Q: How can a nanobody grip a surface where lysines, arginines and acidic side chains crowd around hydrophobic patches? That is the problem at this site on a bacterial symmetrical bis(5'-nucleosyl)-tetraphosphatase.

Target: MTEELKDIRKDLSKKLKKERFEHTIGVMYTASSLAMCYDEDIQKALTAGLLHDCGKYCSSKDQIKLCRKYKISLTDSELEMPALIHAKLGAYLARHEYKIEDQDIIDAITYHTTGRPGMTLLEKIIYIADYIEPNRKLIPGLAEIRSIVFQDIDRAVYLSAQRTVRYLKDGGRAVDPMTISTCEYYKK

Starting nanobody: QVQLQESGGGLVQAGGSLRLSCTTSGFTSGVYVISWFRQAPGEEREFVGAIDNYDGGTDYADSVEGRFTISRDNAKNTFYLQMNSLKTEDTAVYYCARGEYVMFYYIDEDYIDVWGQGTQVTVSS

The two are predicted to dock like this:
């Protein structure tokens, strides 16, 4: 781990609540393990994983205020689903506060909650590591997804998106259109 | 209107047991997670445990694992927090809660949209 990444980790340990920071570390090392498996840049996976939730150092109301301050556009769907806002804010913070210039890393942070059609390998790794890291419980289909993710990451992405869409619809909740697009793209 | 109401708090000796109840009303879907949080004076509210109403799965904070158990009675729309082997550090106001946006974030109070009023648990030495 680079000296820069150690400094970021230390800063996040002070800003994030304990459970969020433990999740962040879980994602970081799960993503690096997937990078080893799929021949992706391990350092990029560590960096994107460590920073993916950096926007969650404050409440969703404060996240909205920061997005307005920083001129980050939010969709109507994102305003109805505050759980999605931190991805855009986190991408901004990664670039402007933590000085990350690699657009692959920024995109992996941006799309880690919804995915998108045609994700890069790094984006798929961060998306799925967020779903399966060892601290996760009470996630639809978790055991099945964990059993295949190191063999077929595209299948794991599809199952994660499909289970999310079904869970939200069965609960009478709105689903972000991008999550639906991710699910349809990876269906095969 | 969705409502949650806790009951069963009180004073108990260390090593003792107590059962809290969370009675629910106004729920329109069977797909949700009920969480328990607690807050000691001067501390931040912390996650205690949760139960997914859909499949009965549970999750617990490390500090209570093995001592606390969450269950439900489908006929009574009630969830229970059974607290065994209580310690003085378990003294807190206990809240039951439901998240409006249940996307795997049941341990994060920021995603809770309905809170109960809380019930005091005091564990004396």
């Amino acid at each position: 781990m680079t000296e820069e990444l150690k400094d970021i980790r230390k800063d996040l340990s002070k800003k994030l609540k304990k459970e969020r920071f433990e999740h962040t570390i879980g994602v970081m090392y799960t993503a690096s393990s997937l990078a080893m498996c799929y021949d992706e840049d391990i350092q990029k996976a560590l960096t994107a994983g460590l920073l993916h939730d950096c926007g969650k150092y404050c409440s969703s109301k404060d996240q909205i205020k920061l997005c307005r301050k920083y001129k980050i556009s939010l969709t109507d769907s994102e305003l109805e689903m505050p759980a999605l806002i931190h991805a855009k804010l986190g991408a901004y913070l990664a670039r402007h506060e933590y000085k990350i210039e690699d657009q692959d890393i920024i995109d992996a942070i941006t799309y880690h909650t919804t995915g998108r059609p045609g994700m890069t390998l790094l984006e798929k790794i961060i998306y799925i590591a967020d779903y399966i890291e060892p601290n996760r419980k009470l996630i639809p289909g978790l055991a099945e997804i964990r059993s295949i993710v190191f063999q077929d990451i595209d299948r794991a992405v599809y199952l994660s998106a499909q289970r999310t869409v079904r869970y939200l619809k069965d609960g009478g909740r709105a689903v972000d259109p991008m999550t639906i697009s991710t699910c349809e793209y990876y269906k095969k | 209107q969705v409502q949650l109401q806790e009951s069963g708090g009180g004073l108990v000796q260390a090593g003792g047991s107590l059962r809290l109840s969370c009675t629910t009303s106004g729920f329109t879907s069977g797909v949700y997670v009920i969480s328990w949080f607690r807050q000691a004076p001067g501390e931040e509210r912390e996650f205690v445990g949760a139960i997914d109403n859909y499949d009965g799965g549970t999750d617990y904070a490390d500090s209570v694992e093995g001592r606390f158990t969450i269950s439900r009675d489908n006929a009574k729309n009630t969830f229970y927090l059974q607290m065994n082997s209580l310690k003085t550090e378990d003294t807190a106001v206990y809240y039951c809660a439901r998240g409006e946006y249940v996307m795997f974030y049941y341990i994060d109070e920021d995603y809770i949209d309905v809170w109960g009023q809380g019930t005091q648990v005091t564990v004396s030495s």

A: Burying a charge costs hydration, so shape and polarity both matter. All structures and changes in binding here are computed rather than measured. Numbering is sequential along each chain, not by an antibody scheme, and every substitution is in the binder.

Q: The first step pairs D59E in CDR2 with F104P in CDR3. What happens?

A: D59 forms a salt bridge with target K137, while F104 lies against target Y131 and I139 and hydrogen-bonds through its backbone to target R136. The variant ranks far lower, with no reliable pose. Proline may distort the loop, but its effect is not isolated.

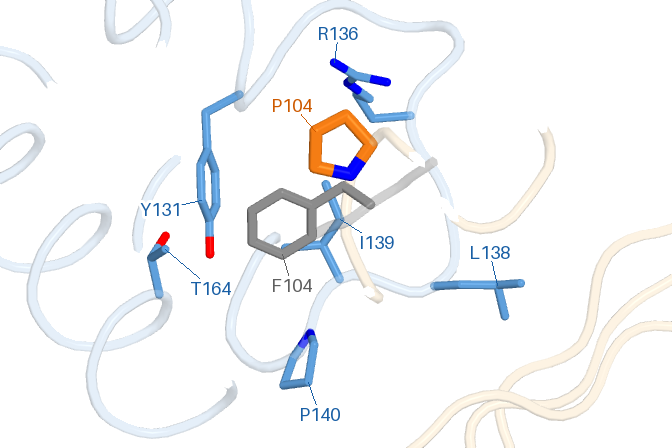
F104P near target Y131, R136 and I139, with the old side chain gray, the new one orange and target residues blue. The close-ups each come from a single predicted structure, whose polar contacts are dashed; the text counts only contacts that most of the models share.

Q: What about Y101L in CDR3?

A: Y101 rests on target M81. Predicted binding is essentially unchanged, so the start remains the running best. Leucine meets target L138 and Y167 instead, apparently trading one hydrophobic contact for another.

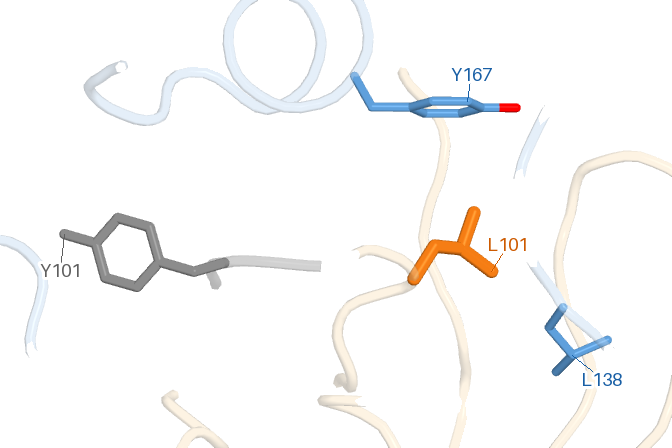
Y101L by target L138 and Y167, with the old binder laid onto the new pose.

Q: And D59E with D110N in CDR3?

A: D59 pairs with target K137, and D110 hydrogen-bonds to target S60. This is a poorer predicted binder, and its placement is uncertain. Both variants carrying D59E fall, which casts suspicion on the longer acid without isolating it.

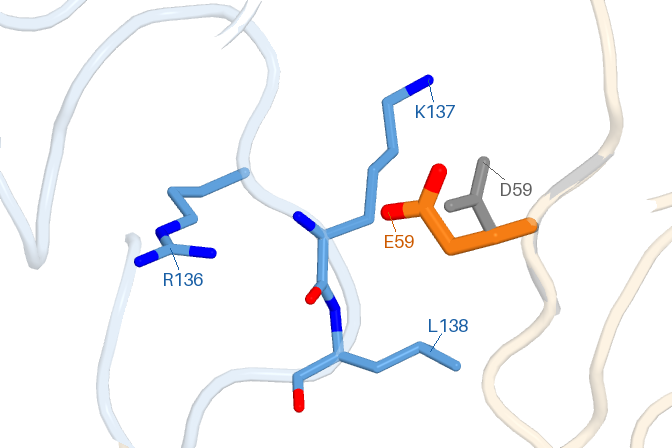
D59E near target K137 and L138, laid onto the earlier pose.

Q: How do M103V and Y106F fare in CDR3?

A: M103 grazes target T164, while Y106 touches target L138 and hydrogen-bonds to the backbone of target K137. The pair is computed to be unfavorable. No dependable pose emerges, so blaming the lost hydroxyl or the branched valine is conjecture.

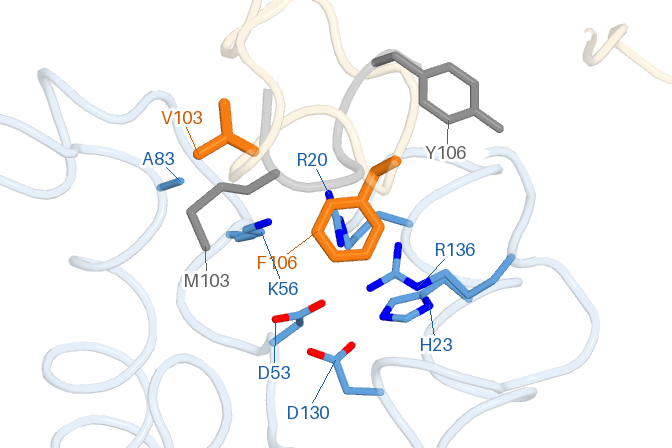
Y106F and M103V laid onto the earlier pose, with target R20, A83 and R136.

Q: What of F104Y with Y105S?

A: F104 contacts target Y131 and I139, and Y105 contacts target R20 and A83. The variant ranks about level and is not kept. Y104 leans on target R136, while S105 finds no steady partner, suggesting that the starting ring contacts are replaceable.

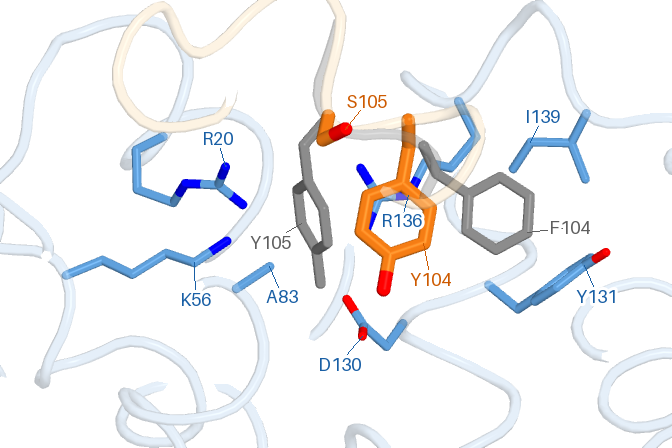
F104Y and Y105S among target R20, A83, Y131 and R136.

Q: What does D52N do in CDR2?

A: D52 just brushes target L138 and Y167. The substitution is predicted to boost binding and gives the new running best. N52 still brushes L138, and binder Y54 gains contact with target P140. A neutral amide probably costs less than a charge beside this hydrophobic patch.

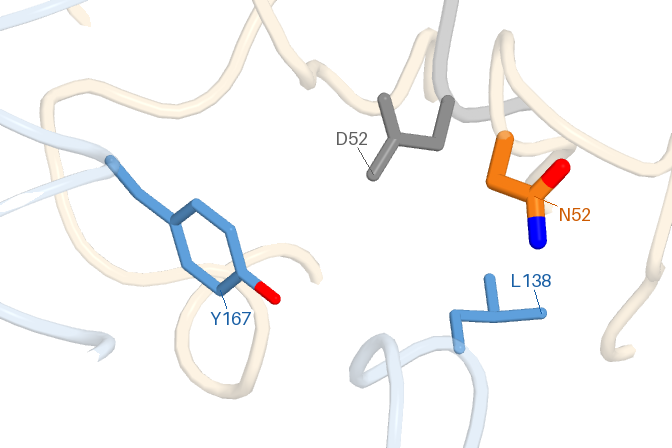
D52N beside target L138 and Y167.

Q: From there, what about V31S in CDR1 with N52F?

A: V31 sits against target P140 and Y167, and N52 skims target L138. The result is a far poorer predicted binder, without a trustworthy pose. Serine may sacrifice hydrophobic contact, or phenylalanine may not fit.

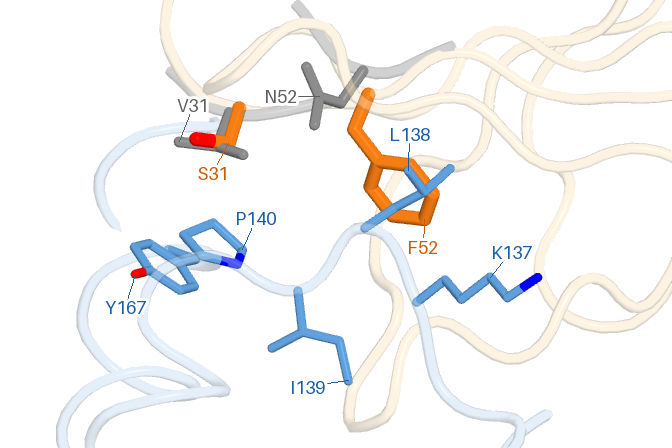
V31S and N52F near target L138, P140 and Y167, laid onto the earlier pose.

Q: And Y105F alone?

A: In the running best, Y105 only lightly touches target R20, K56 and H86. The ranking hardly moves, and tyrosine stays. Phenylalanine settles against target R20, H23 and R136, so the hydroxyl seems dispensable at this stage.

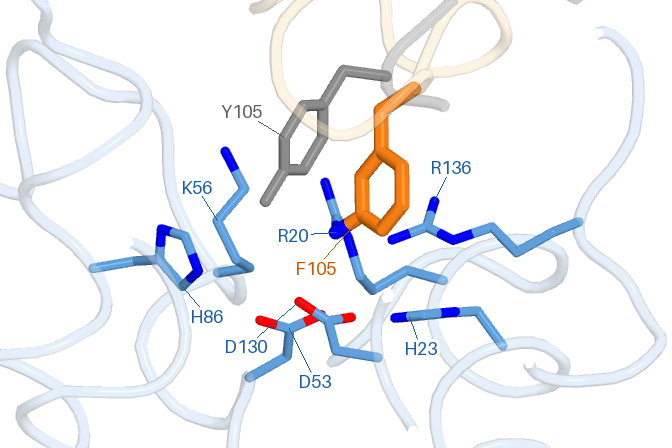
Y105F among target R20, H23 and R136.

Q: The next step combines E100V and F104G in CDR3. What follows?

A: E100 grazes target R173, and F104 holds target R136 through packing and a backbone hydrogen bond. The pair is computed to be neutral and is set aside. V100 rests against R173, while G104 makes little contact and binder Y111 loses its hydrogen bond to target K56. Gains and losses may cancel.

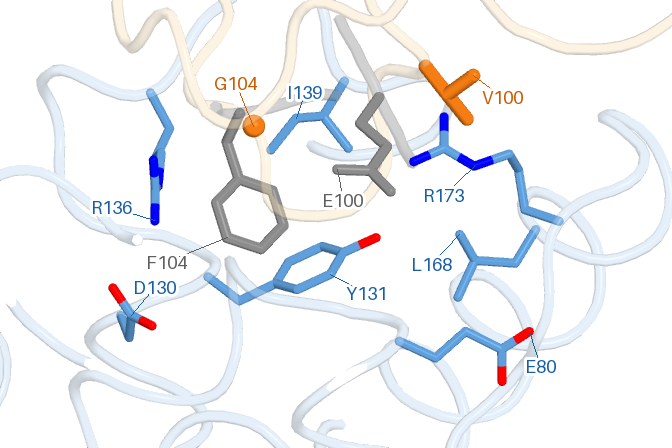
F104G and E100V with target R136, I139 and R173.

Q: What if Y101L comes with Y106P?

A: Y101 now lies on target M81, A83 and L168, and Y106 on target L138. This variant ranks higher, and both substitutions carry forward. The pose shifts: L101 meets target L138, I139 and P140, P106 keeps the L138 contact, and binder N52 hydrogen-bonds to that leucine's backbone. Y101L alone is neutral in the starting design, so proline may shape the loop to suit it, though the backgrounds differ.

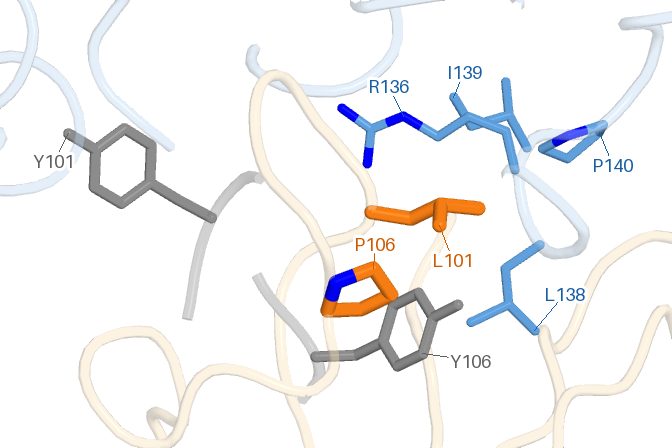
Y101L and Y106P by target L138, I139 and P140, with the old binder laid onto the new pose.

Q: How about D55W in CDR2?

A: D55 touches target P140. Tryptophan is predicted to diminish binding sharply. It still reaches P140, but binder Y54 loses that contact, and binder A50 and L101 lose target L138. The bulky ring probably displaces its neighbors.

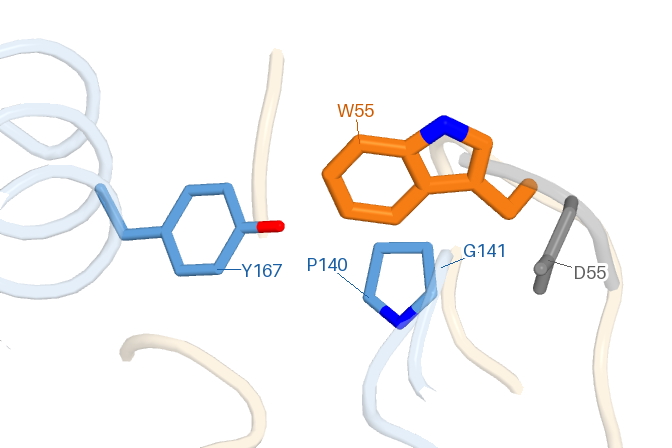
D55W near target P140, G141 and Y167.

Q: And G57A in CDR2 with I107G in CDR3?

A: G57 scarcely reaches target L138, and I107 presses on target E19. Together they make a better predicted binder, which becomes the running best. A57 brushes target K137 and L138, G107 brushes target K17, and binder P106 takes over the E19 contact. Removing a greasy side chain from charged surroundings may help, but neither substitution is isolated.

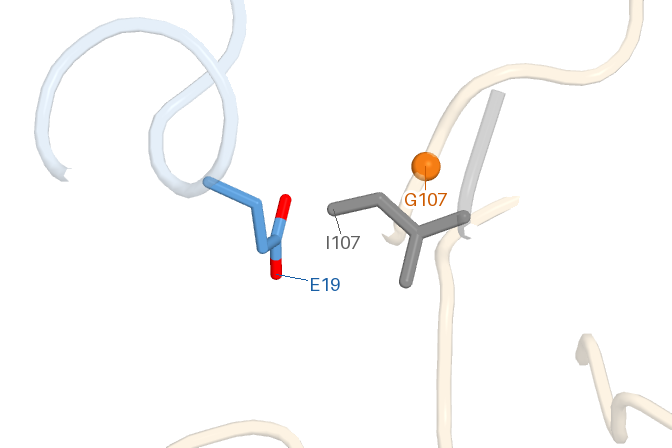
I107G beside target E19.

Q: Does V31I change anything?

A: V31 rests on target Y167. Predicted binding holds steady, and valine is retained. Isoleucine meets the same ring, so its extra carbon apparently adds little.

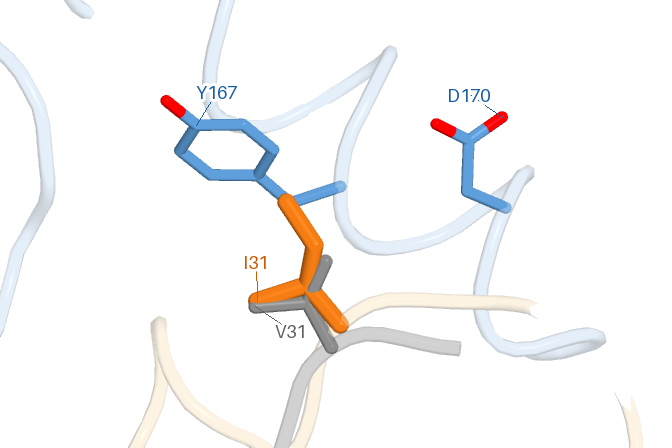
V31I near target Y167 and D170.

Q: What about L101K with D113G, both in CDR3?

A: L101 contacts target L138 and P140, and D113 forms a salt bridge with target R173. The variant ranks about the same and is not adopted. Neither new residue has a steady partner, but the pose shifts, bringing binder V31 to target P140 and D170, and binder V33 to target Y167. CDR1 may be compensating.

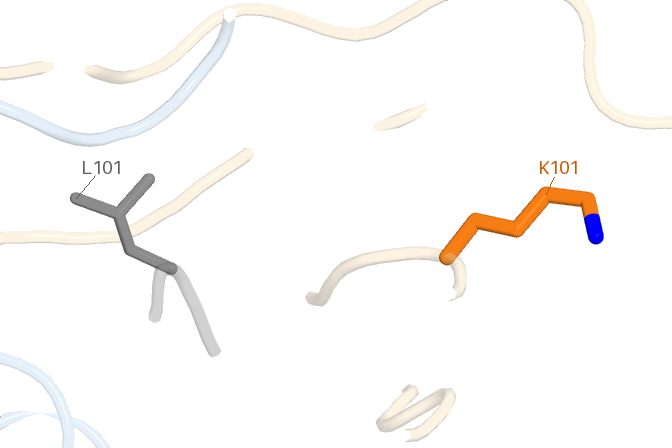
L101K with the old binder laid onto the new pose and no target residue near enough to draw.

Q: And Y111E in CDR3?

A: Y111 lies against target K56 and A83 and hydrogen-bonds to both. The change is computed to be neutral, so tyrosine remains. Glutamate keeps only the A83 packing, while binder L101 gains target Y167. Nearby positive charge might offset the lost bonds.

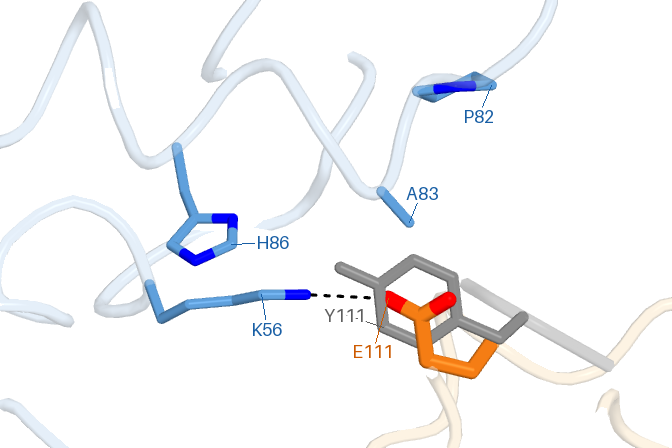
Y111E among target K56, A83 and H86.

Q: How does L101A with D113E compare?

A: Again, L101 touches target L138 and P140, and D113 pairs with target R173. This combination ranks lower than the running best. A101 only skims target L138 and I139, and E113 hardly reaches R173. Both contacts fade, perhaps with less compensation than in the shifted lysine and glycine variant.

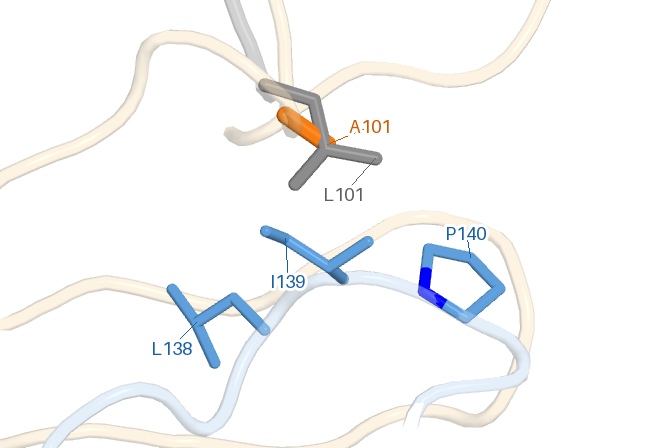
L101A by target L138, I139 and P140.

Q: What do V102R and P106R do in CDR3?

A: V102 sits on target T164 and Y167, and P106 on target E19. The arginines are predicted to diminish binding. R102 contacts target Y131 and hydrogen-bonds to T164, while R106 keeps E19 but approaches target K137. Repulsion there, or losing proline's rigidity, could outweigh the new bond.

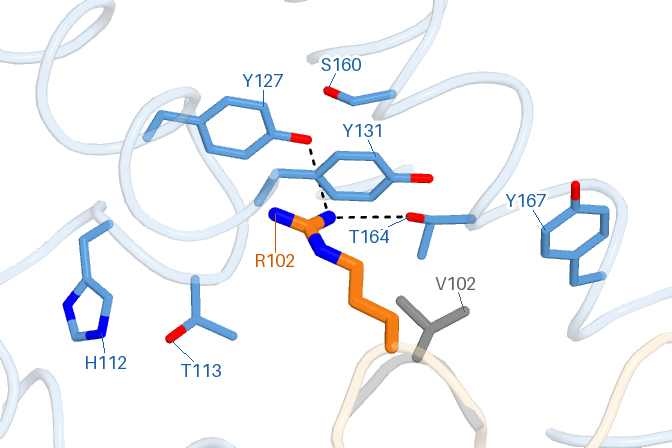
V102R among target Y131, T164 and Y167.

Q: And A57Y in CDR2?

A: A57 lightly touches target K137 and L138. Tyrosine is computed to be unfavorable. It touches them just as lightly, and binder D62 gains a salt bridge with target K18, so the contacts do not explain the drop.

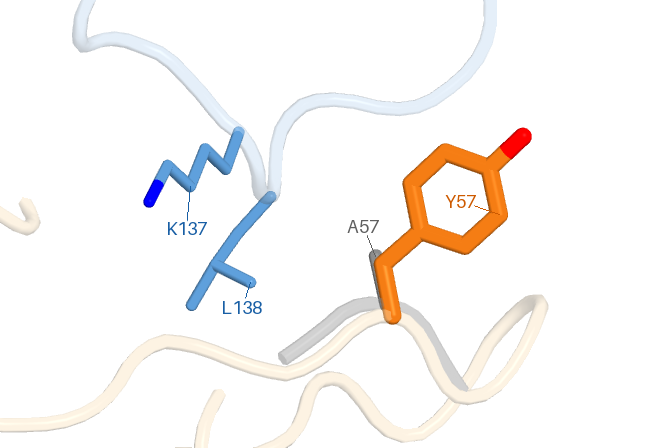
A57Y beside target K137 and L138.

Q: Which design ranks highest overall?

A: The one carrying D52N, G57A, Y101L, Y106P and I107G. It is a far better predicted binder than the start, with a confidently modelled interface.

Its sequence: QVQLQESGGGLVQAGGSLRLSCTTSGFTSGVYVISWFRQAPGEEREFVGAINNYDGATDYADSVEGRFTISRDNAKNTFYLQMNSLKTEDTAVYYCARGELVMFYPGDEDYIDVWGQGTQVTVSS

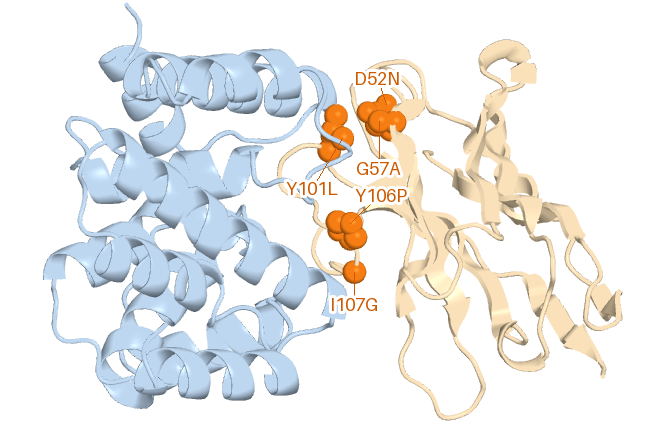
The whole final complex, with the target pale blue, the binder pale orange and side chains that differ from the start as orange spheres.

Q: So what does this target want from a binder?

A: The predictions favor hydrophobic cover for target L138, P140 and Y167, supplied by binder V31, V33, Y54, L101 and V102, with neutral N52 bonding to the target backbone. They also favor proline at binder position 106 and small residues at 57 and 107, although those arrive in paired substitutions.

Around that patch, binder acids meet target bases: D59 with K137, D108 with R20 and K56, and D113 with R173. Binder F104, Y105 and Y111 add contacts but tolerate some replacements, and even L101 and D113 can be traded away when the pose adjusts.

The predictions disfavor large aromatics at binder positions 55 and 57. With less certainty, because the evidence comes from pairs, they also argue against phenylalanine at 52, glutamate at 59, proline at 104 and arginines at 102 and 106.